# Editing a nanobody against a DUF3127 domain-containing protein

The target is a bacterial DUF3127 domain-containing protein: MEFSGKIIAVLSPKSGVGKATGNEWKAQEYVIESHEQYPKRMCFEVFGGDKIQQFNIQLNEEITVSFDIDARQWQDRWFNSIRAWKVERETTGGLSSPATNVTYTSTPQPSPTNTPEFTQGDANDDLPF

The starting nanobody, numbered sequentially along its chain, is: DVQLVESGGGLVQAGGSLRLSCAASGFKYDPPVEYWGRQAPGKGREWVSGIELIKELIAYASSVKGRFTISRDNAKNTLYLQMNNLKPEDTALYYCVKSDDPRRLLRQTVSEDDYWGQGTQVTVSS

Folding the sequences together gives this model.
Amino acid sequence: MEFSGKIIAVLSPKSGVGKATGNEWKAQEYVIESHEQYPKRMCFEVFGGDKIQQFNIQLNEEITVSFDIDARQWQDRWFNSIRAWKVERETTGGLSSPATNVTYTSTPQPSPTNTPEFTQGDANDDLPF
Amino acid sequence: DVQLVESGGGLVQAGGSLRLSCAASGFKYDPPVEYWGRQAPGKGREWVSGIELIKELIAYASSVKGRFTISRDNAKNTLYLQMNNLKPEDTALYYCVKSDDPRRLLRQTVSEDDYWGQGTQVTVSS
């Protein structure tokens, strides 16, 4: 699943330990807003220090987030999780000041959005749970 | 009908230790997040440490990391806080808190909408 828009919030990163494993976990939450006439917002997480650093999401960035929705049961209740596994940036967004010989027919980023190139397990497998 | 009862507070010298306990009753469904909050005299409530039960995550405030250990006895539905190397700035009313918001641990902030106990006083003398 994908969501494209502008990053309107970057929440503070948090860390702790996995209760079962004792291994450190790190997570950060963000809010992205769509460019539709009636904008939608999605609060999502990036789980894992390496992924937080790799994705390097900044306030006001225009990105496309690839994410998974998963639910976990606690007793008789179900809780959703929205977790990013890929971030893409539009290369044509800087049209007002093209730096070089980039083509304005712009190769649409041959985006792996049709099939995820990132085939390892979901991001929650990077840290013990 | 929900009740959270803290115990184990008291007066202790700096460098000493205390163990807090929280007994819970009356929950139809146990909240997925359990944490300790504290309120020092003349200050607001501060998040100290928590457990998120769905993903089994633990977190600590930076001011207590390495000195405090949160744990839970699942069979007794009892939350604990082992406090070691206590300092005068740890003096506060300590609250057991439970939250229906599983993201509470990621936020590491208190919420007045959570379930709060009455608190147990911890006083650390210099």

None of these binders has been made or assayed, so every structure and binding effect here is a prediction.

## The CDR3 and CDR1 loops

Problem: The starting design is the current lead, and the model cannot place it reliably on the target, so its residues have no known partners. What does P to W at position 102, in CDR3, do?

Solution: The mutant is a poorer predicted binder and is dropped. Its placement is just as uncertain, so there are no contacts to explain the decline.

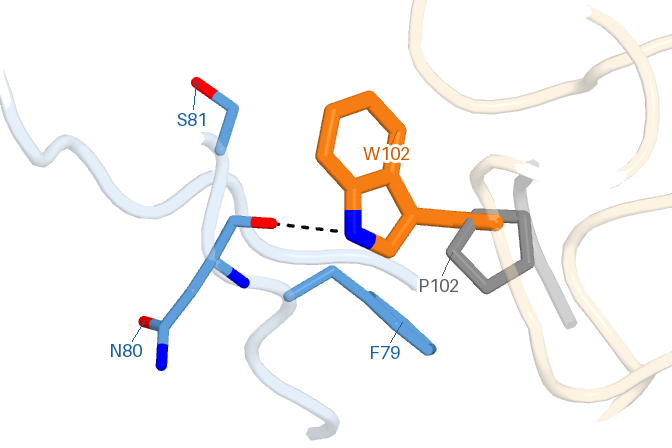
P to W at position 102 is shown near target F79, N80 and S81, with the old side chain gray, the new one orange and target residues blue. In every panel, a dashed line is a polar contact in that particular model; only those that persist from model to model count as bonds in the text.

Problem: Binder P32, in CDR1, also has no established partner. How does P to W at position 32 fare?

Solution: This mutant is predicted to bind worse, and it too lacks a dependable position. Proline restricts the backbone, so its loss may loosen the loop. P32 stays.

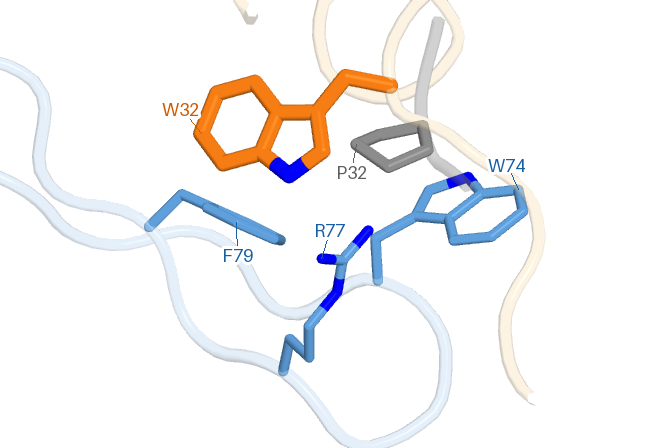
P to W at position 32 is shown with target W74, R77 and F79.

Problem: R to K at position 103 keeps a positive charge at a CDR3 site whose contacts are unknown. Does it matter?

Solution: Predicted binding is about the same, and R103 is retained. With neither design reliably docked, this says little about which side chain suits the site.

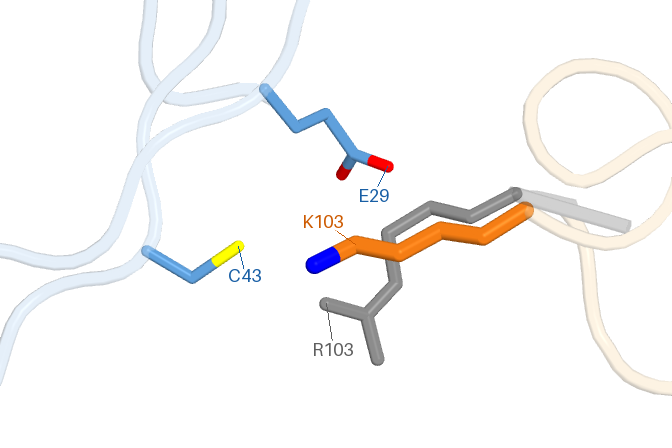
R to K at position 103 is shown with target E29 and C43.

## CDR2 and CDR3 against the target's strands

Problem: Two CDR2 edits come together, K to E at position 55 and I to A at position 58. Neither old residue has a known partner. What follows from reversing a charge and trimming a side chain?

Solution: The modelled interface improves, and the mutant becomes the current lead, now with a well-defined placement. Binder E55 forms salt bridges with target R72 and R83. Binder A58 makes a backbone-to-backbone hydrogen bond with target V17, rests against K19 and has a backbone hydrogen bond to W25. An acid plausibly suits the arginines better than lysine does, and a small side chain may let the backbones approach. Neither edit can be credited alone.

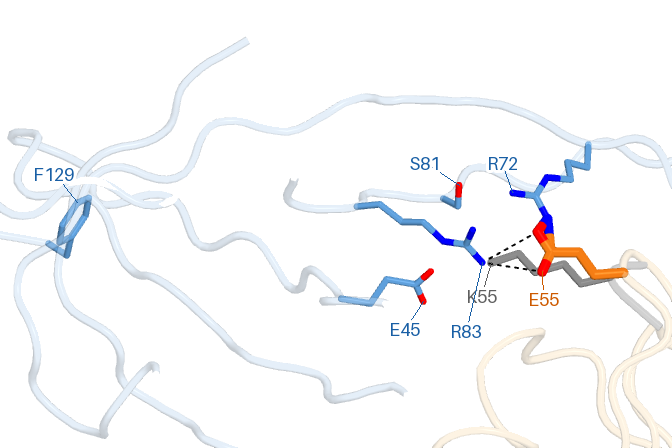
K to E at position 55 is shown with target E45, R72, S81, R83 and F129.

Problem: In the current lead, binder P102 lies against target F79. What does P to W at position 102 do in this setting?

Solution: The mutant is neither a better nor a poorer predicted binder, and it is set aside. W102 touches target F79, N80 and S81. Elsewhere, binder A59 settles against target W25, and binder R103 gains a salt bridge with target E45. These added contacts bring no clear benefit, so counting contacts is a poor guide.

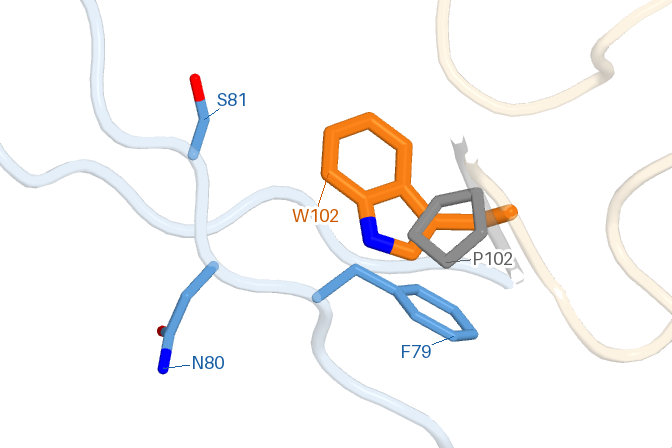
P to W at position 102 is shown with target F79, N80 and S81.

Problem: Binder A59, in CDR2, only grazes target S15, G16 and W25, while binder R107, in CDR3, forms a salt bridge with target E29. What comes of A to L at position 59 with R to Y at position 107?

Solution: The modelled interface deteriorates sharply, and both edits are discarded. The nanobody no longer docks reliably. Leucine may crowd the target strand, and tyrosine cannot replace the salt bridge, but either edit or both could be responsible.

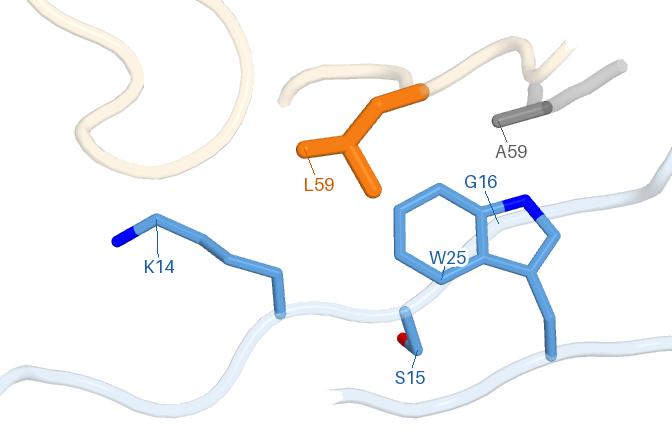
A to L at position 59 is shown with target K14, S15, G16 and W25.

Problem: Binder L106, in CDR3, contacts target W25 and E29. How does L to R at position 106 compare?

Solution: The mutant is expected to be a stronger binder and takes over as the current lead. R106 reaches target E45 and forms a salt bridge. It also comes near the positive charge of target R83, but the attraction to E45 apparently outweighs that repulsion.

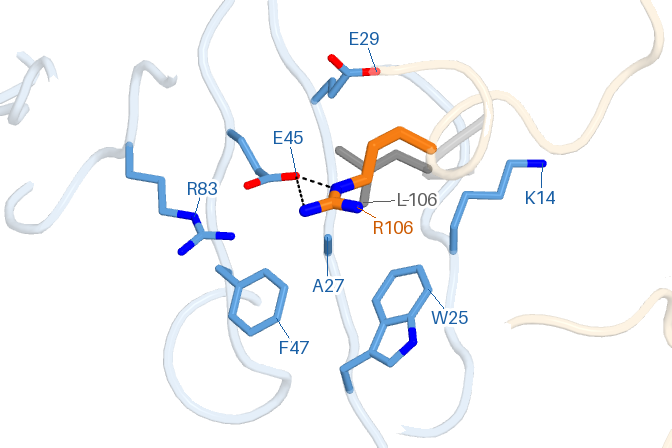
L to R at position 106 is shown with target K14, W25, A27, E29, E45, F47 and R83.

Problem: Binder E52, in CDR2, has no persistent contact with the target. What is the effect of E to N at position 52?

Solution: The edit is predicted to stabilize the complex and is carried forward. N52 has no lasting target contact either. Binder R106 gains a contact with target A27, while binder E55 loses its salt bridge with target R83. These shifts do not readily explain the gain, which may come indirectly from a change in loop shape or overall charge.

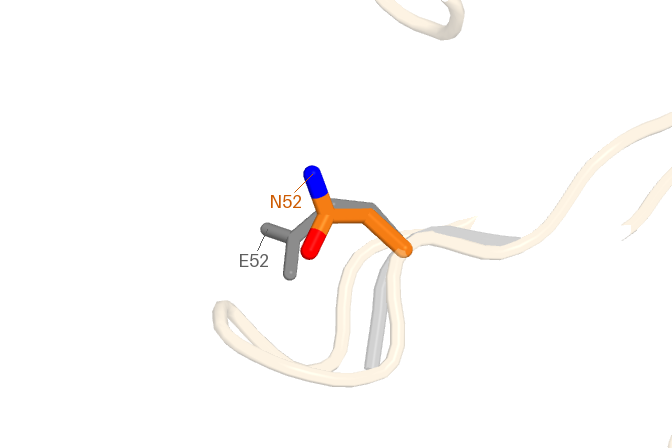
E to N at position 52 is shown, with no target residue close enough to be drawn.

Problem: Binder E55 now only brushes target R72 and R83. Binder R106 touches target W25 and A27 and pairs with E45, close to R83. What happens with E to G at position 55 and R to L at position 106?

Solution: This mutant is predicted to bind far worse and is not kept. Its placement becomes uncertain. Leucine gives up the salt bridge, while glycine removes a charge and may make CDR2 floppier. An earlier lead docks with L106, so leucine by itself need not prevent docking.

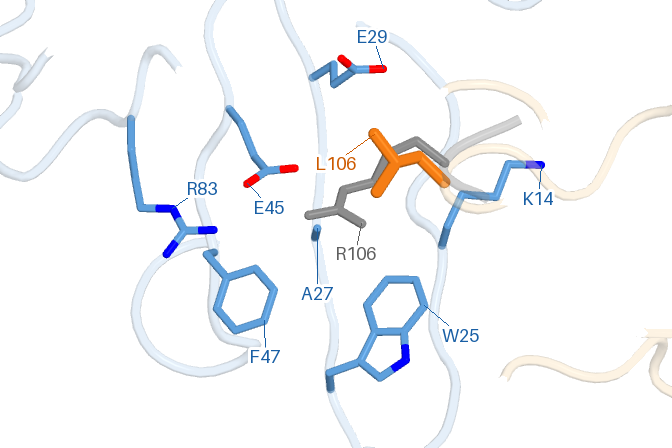
R to L at position 106, laid onto the earlier design's pose, is shown with target K14, W25, A27, E29, E45, F47 and R83.

Problem: Given the light contact of binder E55 with target R72 and R83, what does E to F at position 55 do alone?

Solution: The result is a much poorer predicted binder with no reliable placement, so E55 stays. Charges act over a distance, and the glutamate may complement these arginines even without a steady salt bridge. The bulky ring may also fit badly.

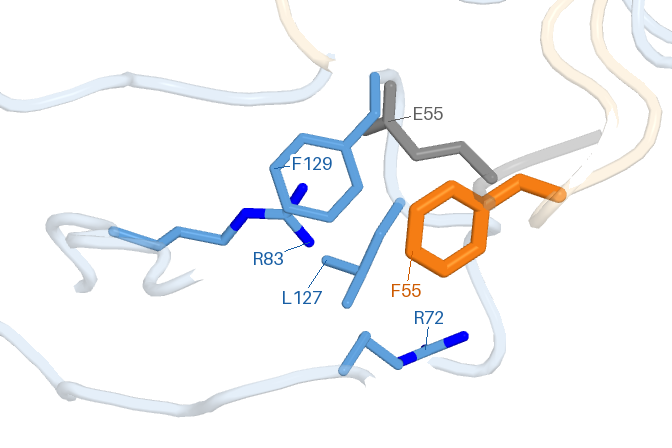
E to F at position 55 is shown with target R72, R83, L127 and F129.

Problem: R to T at position 106 puts a short polar side chain where arginine meets target W25, A27 and E45. How does the complex respond?

Solution: The edit is predicted to destabilize the complex severely, and R106 remains. The model can no longer settle on a binding position. Like leucine, threonine lacks the reach and charge to pair with target E45, which probably explains why arginine does best of the three.

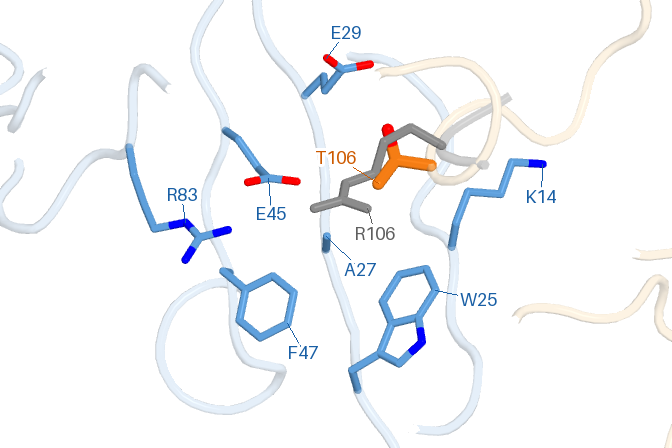
R to T at position 106 is shown with target K14, W25, A27, E29, E45, F47 and R83.

Problem: Binder L53, in CDR2, leans on target W74, and binder P102 on target F79. What about L to I at position 53 together with P to W at position 102?

Solution: The mutant is predicted to bind better, and both edits enter the current lead. I53 keeps the contact with target W74, and W102 covers target F79 and S81. Binder R106 gains contact with target E29 and leaves W25. The pair may fit the aromatic surface more snugly. However, W102 alone gives no gain in earlier designs and I53 is never tried alone, so the credit cannot be divided.

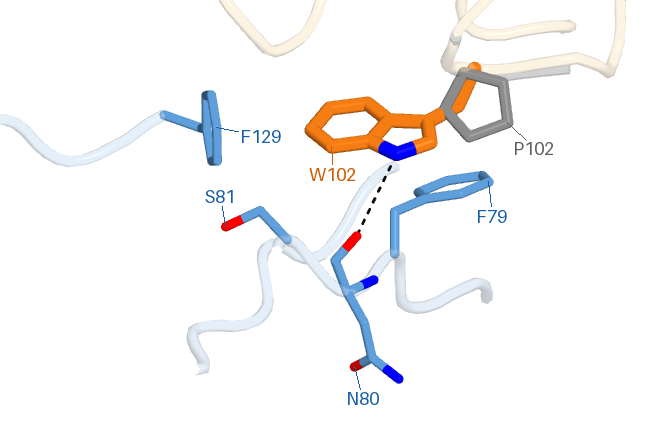
P to W at position 102 is shown with target F79, N80, S81 and F129.

## CDR1 and CDR2 beside the target's loops

Problem: In CDR1, binder D30 makes backbone hydrogen bonds to target W74, Q75 and R77, and also touches and hydrogen-bonds to Q75. Binder P32 sits against target W74 and F79. What results from D to Y at position 30 with P to N at position 32?

Solution: The mutant is expected to be a far weaker binder and is rejected. No trustworthy docking remains. Tyrosine may disrupt the hydrogen bonds, and asparagine lacks proline's rigidity and nonpolar surface, though the two effects cannot be separated.

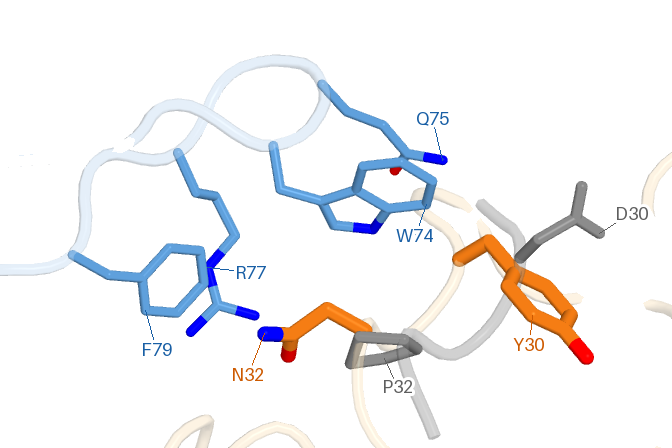
D to Y at position 30 and P to N at position 32 are shown with target W74, Q75, R77 and F79.

Problem: Binder A58 has backbone hydrogen bonds with target V17 and W25 and lies against K19. How does A to K at position 58 fare?

Solution: The modelled interface deteriorates greatly, so alanine stays. K58 keeps all those contacts, and binder E56 even gains one with target K19. The contacts thus do not explain the loss, although a long, positive side chain beside target K19 may be unfavorable.

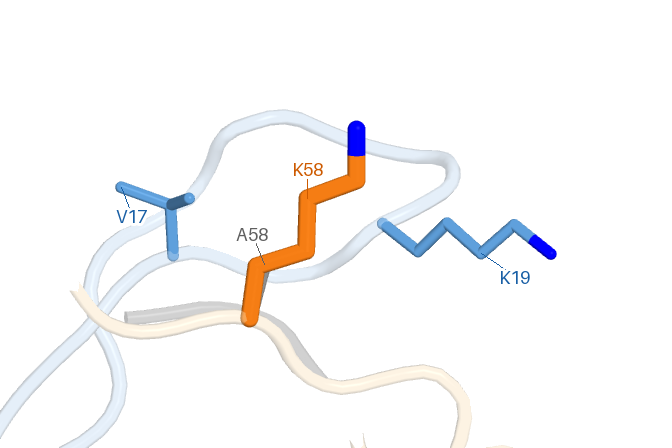
A to K at position 58 is shown with target V17 and K19.

Problem: Binder A58 meets target V17, K19 and W25, and binder R107 pairs with target E29. What do A to R at position 58 and R to K at position 107 do together?

Solution: The pair makes a far poorer predicted binder and is dropped. R58 keeps the old contacts and adds a hydrogen bond to the backbone of target G18, while binder E56 again touches target K19. K107 has a backbone hydrogen bond to target K14 but no salt bridge with E29. That lost bridge, the positive charge near K19, or both may be to blame.

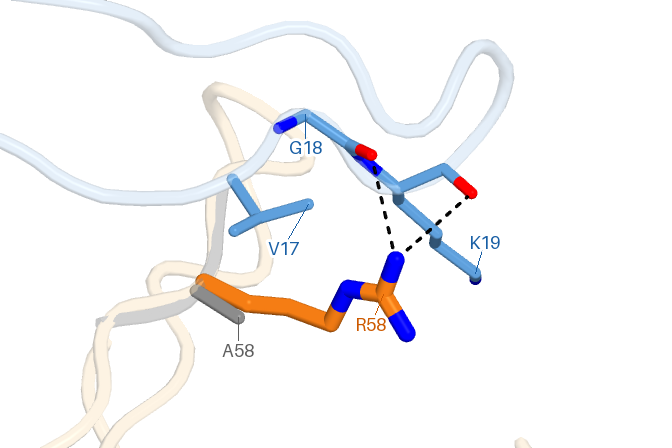
A to R at position 58 is shown with target V17, G18 and K19.

## The whole interface

The best design carries N52, I53, E55, A58, W102 and R106. It is predicted to bind far better than the start, with a confidently modelled interface.

Its sequence is: DVQLVESGGGLVQAGGSLRLSCAASGFKYDPPVEYWGRQAPGKGREWVSGINIIEELAAYASSVKGRFTISRDNAKNTLYLQMNNLKPEDTALYYCVKSDDWRRLRRQTVSEDDYWGQGTQVTVSS

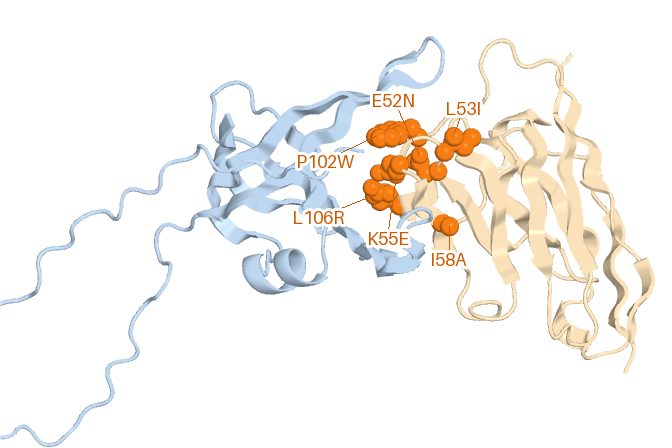
The whole final complex is shown with the target pale blue, the binder pale orange and the side chains that differ from the start as orange spheres.

The predictions favor positive CDR3 side chains facing target E29 and E45. Arginine at binder position 106 has the most direct support, with R103 and R107 adding salt bridges. Near target R72 and R83 they favor an acid at binder position 55, and they prefer neutral asparagine to glutamate at position 52.

They also favor nonpolar cover for the target's aromatic residues: binder P32, I53, I54 and W102 over W74 and F79, and binder L57 and L105 on W25. Binder D30 holds the target loop around Q75, while binder E56 and A58 pair backbones with target K19 and V17. Several of these residues are never varied alone, so their roles rest mainly on the modelled structure.

The predictions favor keeping position 58 small, and argue against a positive charge there, phenylalanine at 55, or an uncharged side chain at 106. Paired edits also suggest caution about enlarging A59 or replacing D30, P32 or R107.